Side-chain swaps in a minibinder against a GCN5-related N-acetyltransferase

The target is a GCN5-related N-acetyltransferase from Desulfovibrionaceae.

Target sequence: MSEPEIVPMDIEFGDELAVEDVRTLCALAAETRFFSEEEVLIVEELAWAAITEGEESGYHFLLARPAGDRQAAPVGFACFGQVPCTCGSWDLYWIVVDQAMQGHGLGRRILRESERRVLALGGRKMFLETSSREQYTPTRGFYEACGYRLESRLLDYYDRGEDCHIYTRTLD

Starting minibinder: MRRRLVEILARNYLRISRMMAGELGVPPSEEDMAIFEYIEEYAEENPEFKEELMEVLEELLRQ

The predicted pose of the binder on its target:
């Protein structure tokens, strides 16, 4: 394993998703080791829907890039969308952070910016799903530290003995 | 390959192809060309995708 690189703490957030970003987002997701090959294809599908359909896709991407370099590849992203047939309920589908950016709080910054943008779009409550498996304990801990609360458990949702945990936060 | 992903790409490939042929009265944008070139490159690199893309394009042309 190579020595970790120190990366800039200055991050610029944007909602512009260009064609050249698609492979980067998929690579970031794959490198986390929490995404199956099928799930990476879903990231690609939603990215293409957002690029080609714009707001009508219902998928919102938030990209984090090193500040001051417009051509820099994203080092993290989130994807979120309004829950159909609701008034102000929004799903957070993913937050992904480049492993080289670990330890700099980028995940929390991406989450807070996502929430701010959802609030500006009329969102009242953010919902997210994660798994009860032990490998997702850090993920659940992250959201709890960010003020999310476990609101529901769907037993055996993913497989026998693997529940879906629904975490939520009411946006101010 | 996910069928919905192939369909998204195919619809855009067809739309941009028609713009390039002058059929829609509006030329393709820089972003349209980037999308078109991505699809052509991806198809050249991925024979399975190319086959699926052609199948969907044939379906779209029959409509």
């Amino acid at each position: 394993m190579s020595e970790p690189e120190i990366v800039p703490m200055d991050i610029e957030f944007g909602d512009e998703l260009a064609v050249e970003d698609v492979r980067t987002l998929c690579a970031l997701a794959a490198e986390t080791r929490f995404f199956s090959e099928e799930e990476v294809l879903i990231v690609e599908e939603l990215a293409w829907a957002a690029i080609t359909e714009g707001e009508e896709s219902g998928y919102h991407f938030l990209l984090a890039r090193p500040a001051g370099d417009r051509q820099a590849a994203p080092v993290g992203f989130a994807c979120f969308g309004q829950v159909p047939c609701t008034c102000g309920s929004w799903d957070l589908y993913w937050i992904v952070v480049d492993q080289a950016m670990q330890g700099h709080g980028l995940g929390r910054r991406i989450l807070r910016e996502s929430e701010r943008r959802v609030l500006a779009l009329g969102g009242r409550k953010m919902f997210l799903e994660t798994s009860s498996r032990e490998q997702y304990t850090p993920t659940r801990g992250f959201y709890e530290a960010c003020g999310y609360r476990l609101e529901s458990r769907l037993l055996d949702y993913y497989d026998r003995g693997e529940d879906c945990h629904i975490y939520t936060r009411t946006l101010d | 390959m996910r069928r919905r992903l192939v369909e998204i790409l195919a619809r855009n490939y067809l739309r941009i192809s028609r713009m390039m042929a002058g059929e829609l009265g509006v030329p393709p944008s820089e972003e349209d060309m980037a999308i078109f070139e991505y699809i052509e490159e991806y198809a050249e690199e991925n024979p399975e995708f190319k086959e699926e893309l052609m199948e969907v394009l044939e379906e779209l042309l029959r409509q």

Every structure and binding effect described here is computed, and none is measured.

The first variant makes three swaps in the binder: R4K and N12S in helix 1, and E45W in helix 2. In the starting design, our baseline, R4 forms a salt bridge with target E45, N12 rests against target T52, and the binder's own E45 pairs with target R23. Predicted affinity decreases, so the baseline stays. K4 still touches target E45, but both salt bridges are gone and S12 hardly reaches target T52. Binder L5 and Y38 also lose contacts. The missing charge pairs are a plausible cause, though no single swap can be blamed.

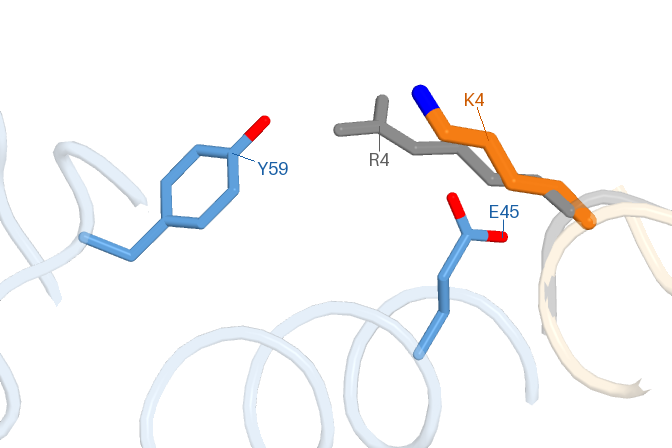
R4K beside target E45 and Y59, with the old side chain in gray, the new one in orange and target residues in blue. Each close-up shows one of several predicted models, with close polar atoms joined by dashes; the text counts only contacts that most of the models share.

Next, N12T is combined with Y38H. Binder N12 touches target T52, while Y38, in helix 2, lies against target V19, R23 and W48 and hydrogen-bonds to target E44. The predicted effect is strongly negative, and the pair is dropped. No reliable bound structure emerges. Histidine may be too small and polar to replace the tyrosine, but N12T could also contribute.

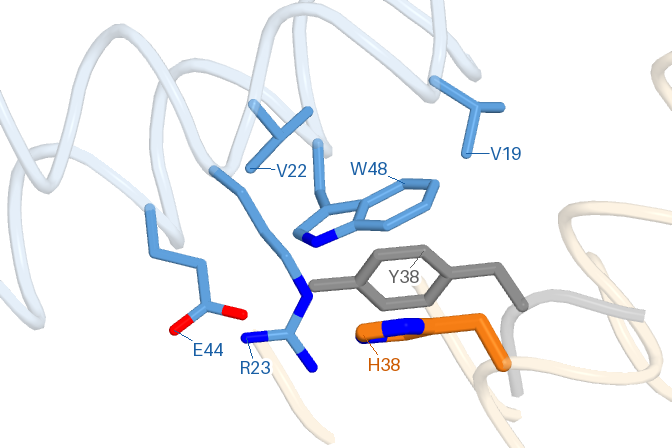
Y38H among target V19, V22, R23, E44 and W48.

V26E, in a binder loop, and E40M, in helix 2, replace residues that have no lasting contact with the target. Predicted affinity increases, and this variant becomes the baseline. Neither new side chain engages the target, although binder Y42 now leans on target E44. Any benefit is probably indirect, and the contacts do not show which swap supplies it.

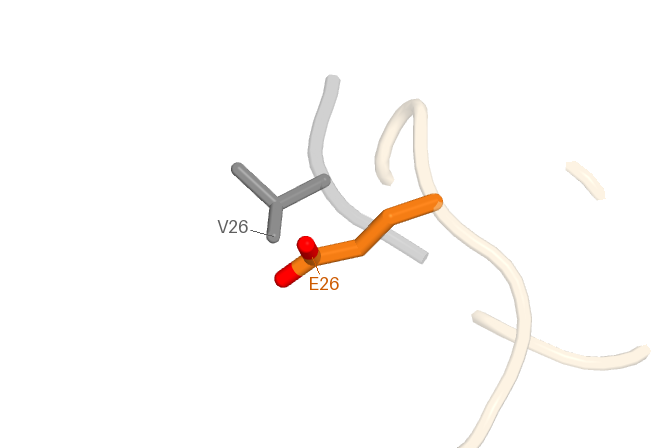
V26E, with no target residue near enough to draw.

L9I alters a helix 1 leucine that sits against target W48. Predicted affinity decreases sharply, so leucine stays. The binder can no longer be placed on the target with confidence. Isoleucine is the same size as leucine but branches nearer the backbone, which may spoil the fit against the tryptophan ring or make the helix less stable.

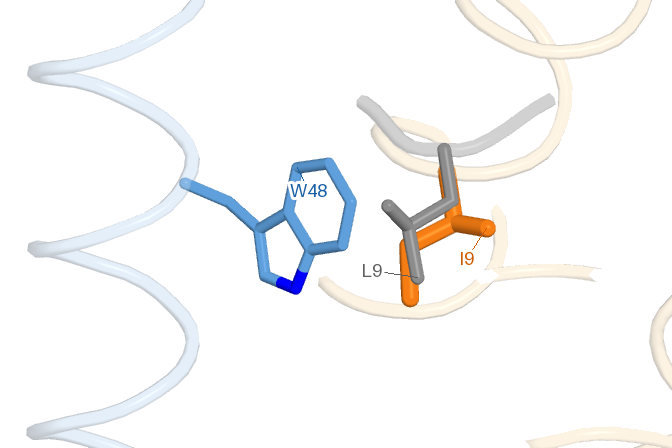
L9I next to target W48.

Y42K replaces a helix 2 tyrosine that touches target E44 and hydrogen-bonds to it. The predicted effect is large and positive, and the swap joins the baseline. K42 forms a salt bridge with target E44. Elsewhere, binder N12 trades its packing against target T52 for a hydrogen bond, and binder Y38 gains a hydrogen bond to target W48. A positive charge likely suits the glutamate better than a neutral hydroxyl does, and the neighboring contacts may settle in response.

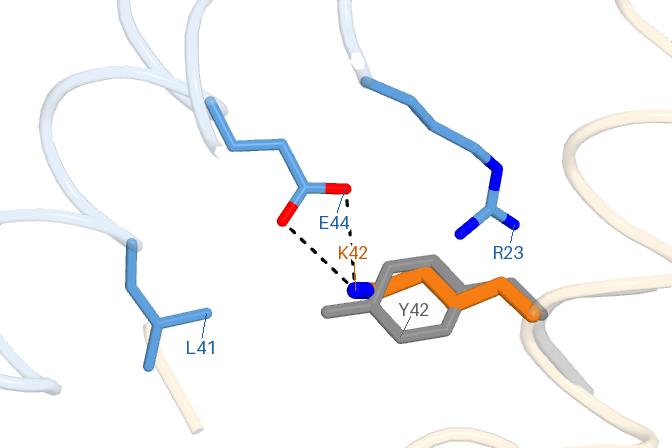
Y42K with target R23, L41 and E44.

E37R in helix 2 comes with L53F and V56I in helix 3. None of the original residues holds a contact with the target. Predicted affinity is essentially unchanged, and the baseline is retained. The replacements also stay clear of the target, which probably explains why even a charge reversal passes unnoticed here.

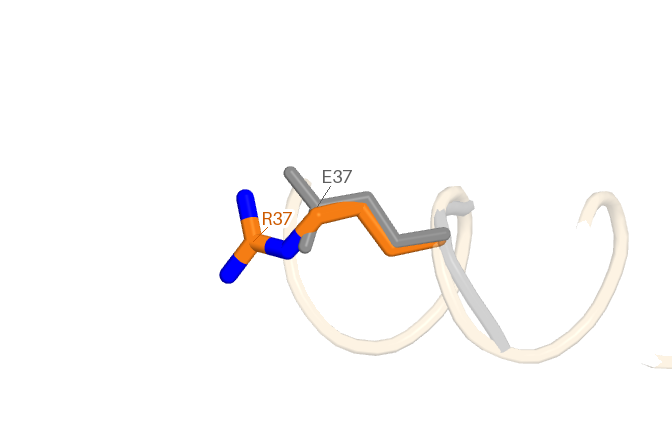
E37R, with no target residue within drawing range.

Another variant pairs S17T in helix 1 with E31L in helix 2. Binder S17 is off the interface, and E31 only grazes target V19 and I51. The predicted effect is about neutral, so the pair is not adopted. T17 stays off the interface, L31 just brushes target V19, and binder N12 loses its hydrogen bond to target T52. The leucine seems too peripheral to bury much surface.

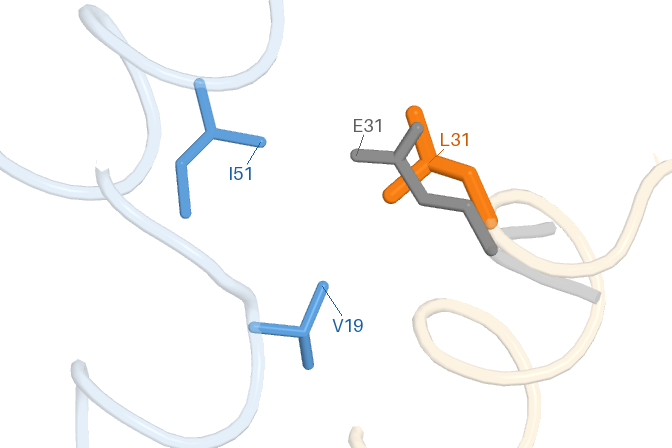
E31L near target V19 and I51.

E31L is then made alone, again replacing the glutamate that skims target V19 and I51. Predicted affinity holds about level, and the baseline keeps E31. The leucine barely meets target V19, while binder N12 goes from hydrogen bonding with target T52 to simply touching it. Both E31L variants lose that bond without evident cost, suggesting that it matters little by itself.

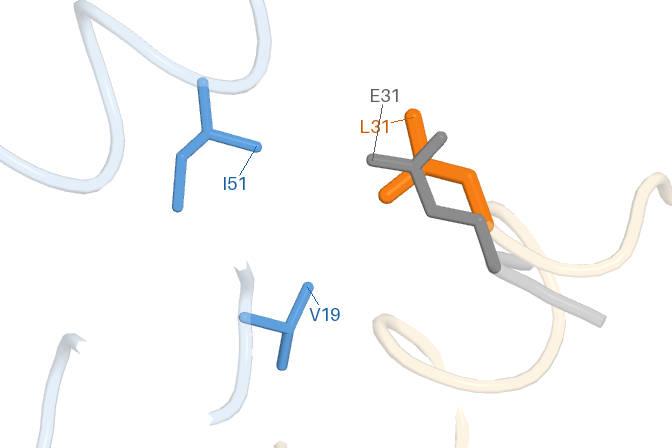
E31L as a single swap, with target V19 and I51.

S17T returns, now with E52M and L61K in helix 3. All three binder positions lack stable target contacts. The predicted effect is positive, and all three swaps are carried forward. The new residues make no stable contacts either, so the interface does not explain the gain. A change in the binder's own folding or overall charge is possible.

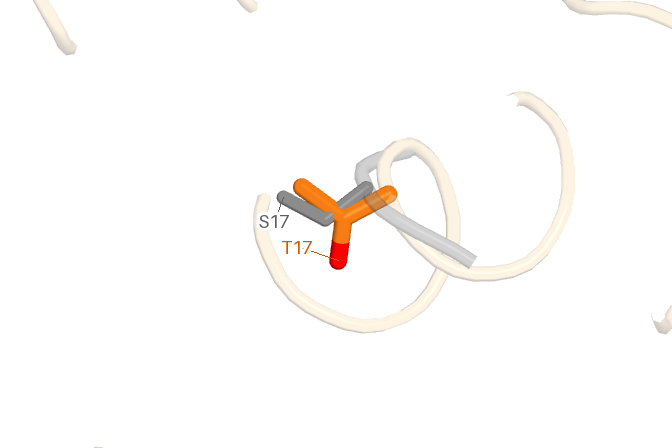
S17T, with no target residue close enough to show.

I35S and Y38W change helix 2 together. Binder I35 rests on target W48, and Y38 by now touches target V19, V22, R23 and W48, with hydrogen bonds to target E44 and W48. There is a large decrease in predicted affinity, and both swaps are discarded. The modelled complex is too uncertain for contacts to be read. Serine may leave a gap beside target W48, and tryptophan may be too bulky for the tyrosine's site.

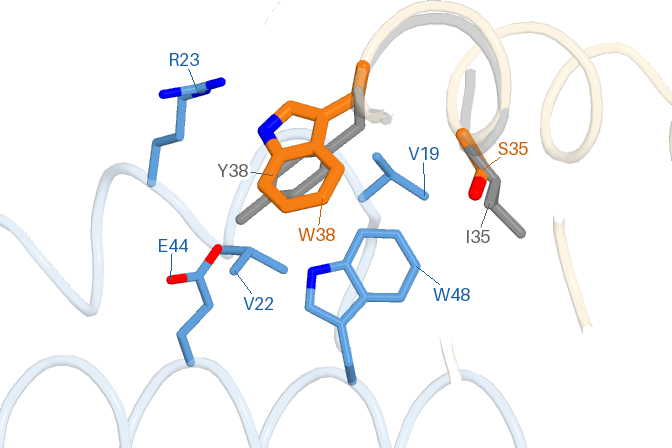
Y38W and I35S laid onto the earlier design's pose, with target V19, V22, R23, E44 and W48.

R2L falls in the binder's N-terminal loop, and its partner I8K in helix 1. R2 lies along target E38, L41 and I42 and forms salt bridges with target E38 and E45, while I8 covers target W48 and A49. Predicted affinity decreases greatly, leaving the baseline in place. L2 touches target L41, I42 and E45 but cannot pair with a charge. K8 keeps the isoleucine's contacts and adds a salt bridge to target E53, and binder R4 gains one to target E45. These new pairs apparently fail to offset the loss of arginine, the placing of a charge beside a nonpolar patch, or both.

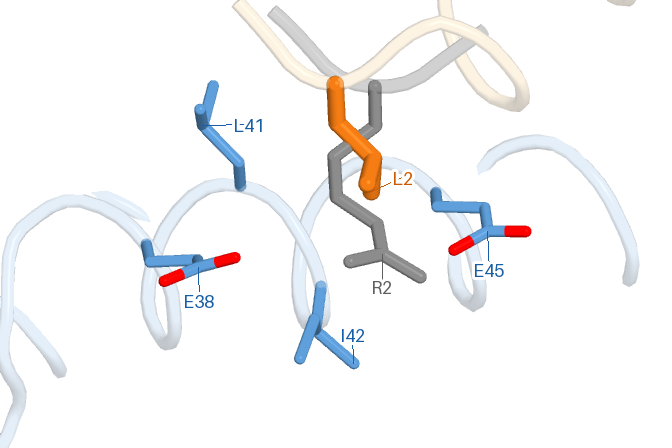
R2L against target E38, L41, I42 and E45.

E41P changes a helix 2 glutamate that scarcely reaches target R23. The predicted effect is negative, and the swap is rejected. P41 has no lasting target contact, and the salt bridge from binder E45 to target R23 disappears, although binder R4 and I8 pick up contacts with target E53 and T52, respectively. Proline lacks the backbone NH that a helix uses for hydrogen bonding, so it probably disturbs the next turn, where binder E45 sits.

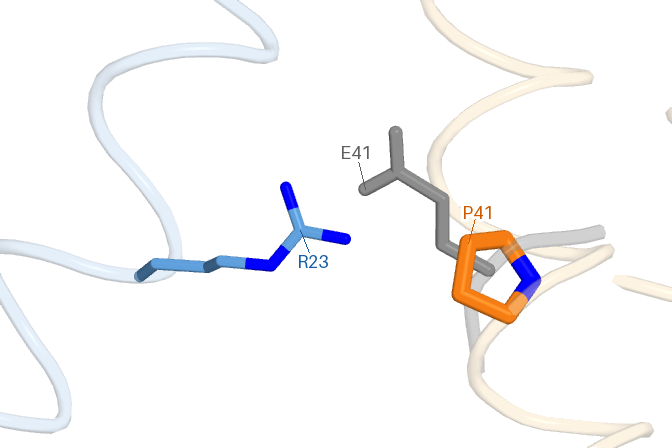
E41P beside target R23.

R2Y is combined with A34I and E45A in helix 2. In the baseline, R2 bridges target E38 and E45, A34 touches target V19, and binder E45 pairs with target R23. Predicted affinity decreases steeply, and none of the swaps is kept. Y2 touches only target L41, and A45 loses hold of the target. I34 reaches target V19 and E20, but binder Y38 loses its contact with that valine. Removing salt bridges in two regions likely outweighs any added packing.

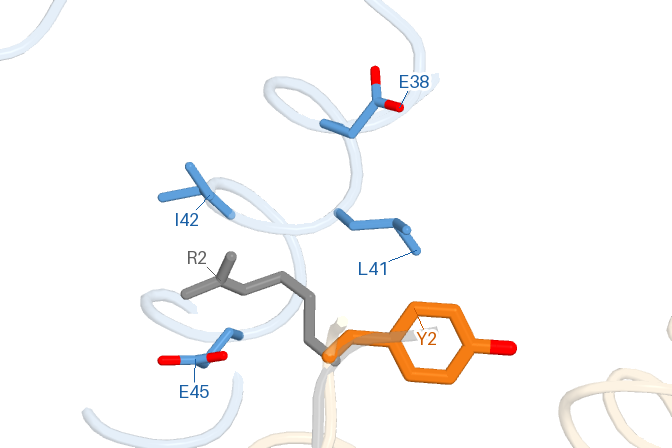
R2Y with target E38, L41, I42 and E45.

Y38D, alone, replaces the binder tyrosine that spans target V19, V22, R23, E44 and W48. Its predicted effect is strongly negative, so tyrosine remains. D38 touches only target W48 and makes neither of the tyrosine's hydrogen bonds. Aspartate is probably too short to fill this site, and its charge may be unwelcome near the valines and target E44.

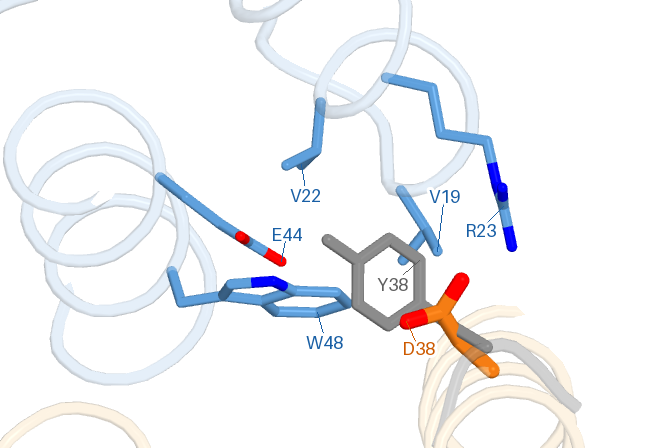
Y38D among target V19, V22, R23, E44 and W48.

Y38F and K42I alter two binder residues that meet target E44, the tyrosine through a hydrogen bond and the lysine through a salt bridge. Predicted affinity decreases by a wide margin, and the baseline stands. No dependable binding arrangement is found. Phenylalanine preserves the ring, but neither new side chain offers the glutamate a polar partner. That is a likely cause, though the two swaps cannot be separated.

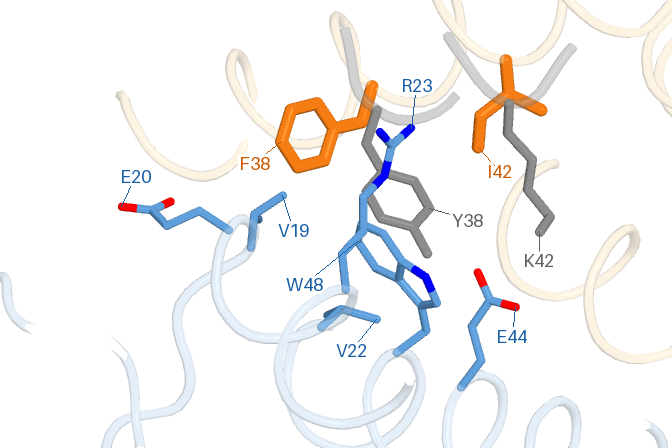
Y38F and K42I with target V19, E20, V22, R23, E44 and W48.

I8R is made together with S29T, in a binder loop, and E31K. I8 lies on target W48 and A49, S29 is away from the interface, and E31 lightly brushes target V19 and I51. The predicted effect is negative, and the set is left behind. R8 keeps the old contacts and pairs with target E53, T29 stays clear, and K31 touches target I51 and hydrogen-bonds to its backbone. However, binder R4 slips off target E45, and binder N12 loses its hydrogen bond. As with I8K, a charged side chain may suit this nonpolar patch poorly, though neither variant isolates that effect.

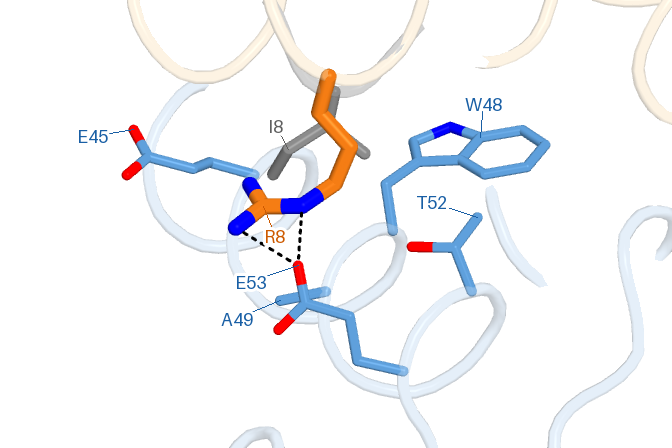
I8R near target E45, W48, A49, T52 and E53.

R2L is now paired with L9M, replacing the arginine that bridges target E38 and E45 and the leucine on target W48. Predicted affinity decreases, and neither swap is adopted. L2 retains contact with target L41 and I42 without the salt bridges, and M9 still meets target W48. Other contacts shift: binder I39 reaches that tryptophan, binder Y38 loses its hydrogen bond to it, and binder A34 leaves target V19. The lost arginine is again a likely cause.

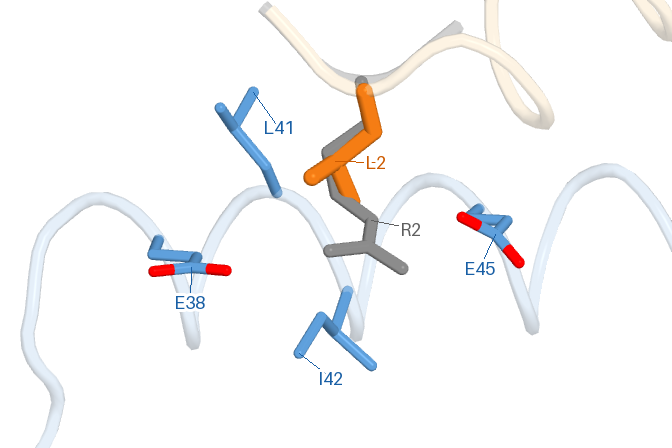
R2L beside target E38, L41, I42 and E45.

R2Y by itself replaces the binder arginine that contacts target E38, L41, I42 and E45. The predicted effect is large and negative, so R2 stays. Tyrosine keeps only the contact with target L41. With no other swap involved, the decrease belongs to this position. Arginine probably fits because its long stem covers nonpolar surface while its charged tip reaches the glutamates, a combination that neither tyrosine nor leucine offers.

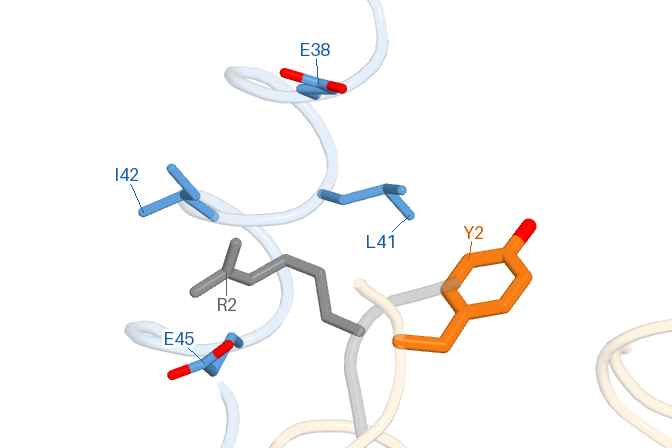
R2Y as a single swap, with target E38, L41, I42 and E45.

The best design overall carries S17T, V26E, E40M, Y42K, E52M and L61K. Its predicted affinity is far higher than that of the starting design, and its interface is modelled with confidence.

Final sequence: MRRRLVEILARNYLRITRMMAGELGEPPSEEDMAIFEYIMEKAEENPEFKEMLMEVLEELKRQ

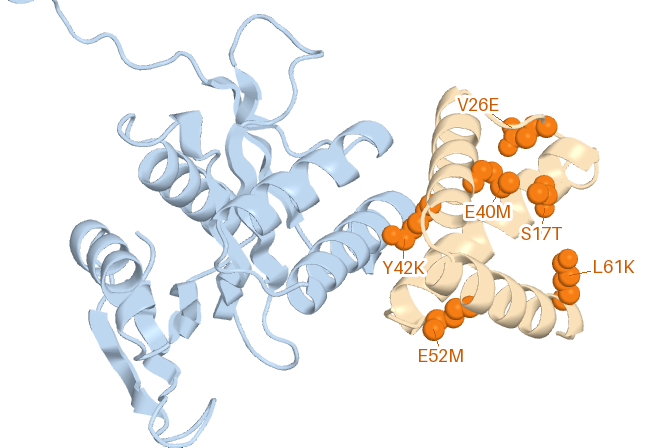
The whole final complex, with the target in pale blue, the binder in pale orange and the side chains that differ from the start as orange spheres.

For this target, the predictions favor a nonpolar cluster around target W48, bordered by complementary charges. Binder L5, I8, L9 and I35 surround the tryptophan, and A34 sits on target V19. Tyrosine is favored at binder position 38, where it both packs broadly and hydrogen-bonds to target E44 and W48. At the border, the favored binder residues are arginine at 2 for target E38 and E45, lysine at 42 for target E44, and glutamate at 45 for target R23. Single swaps support R2, L9, Y38 and K42, whereas the case for binder I8, I35 and E45 rests on combined swaps, and L5 is untested.

The predictions argue against removing those charge pairs, replacing binder Y38, putting isoleucine at position 9 or proline at position 41, and, less certainly, placing a charge at position 8. Swaps away from the interface can raise predicted affinity, but in these variants extra contacts at the edge do not make up for disturbing the main ones.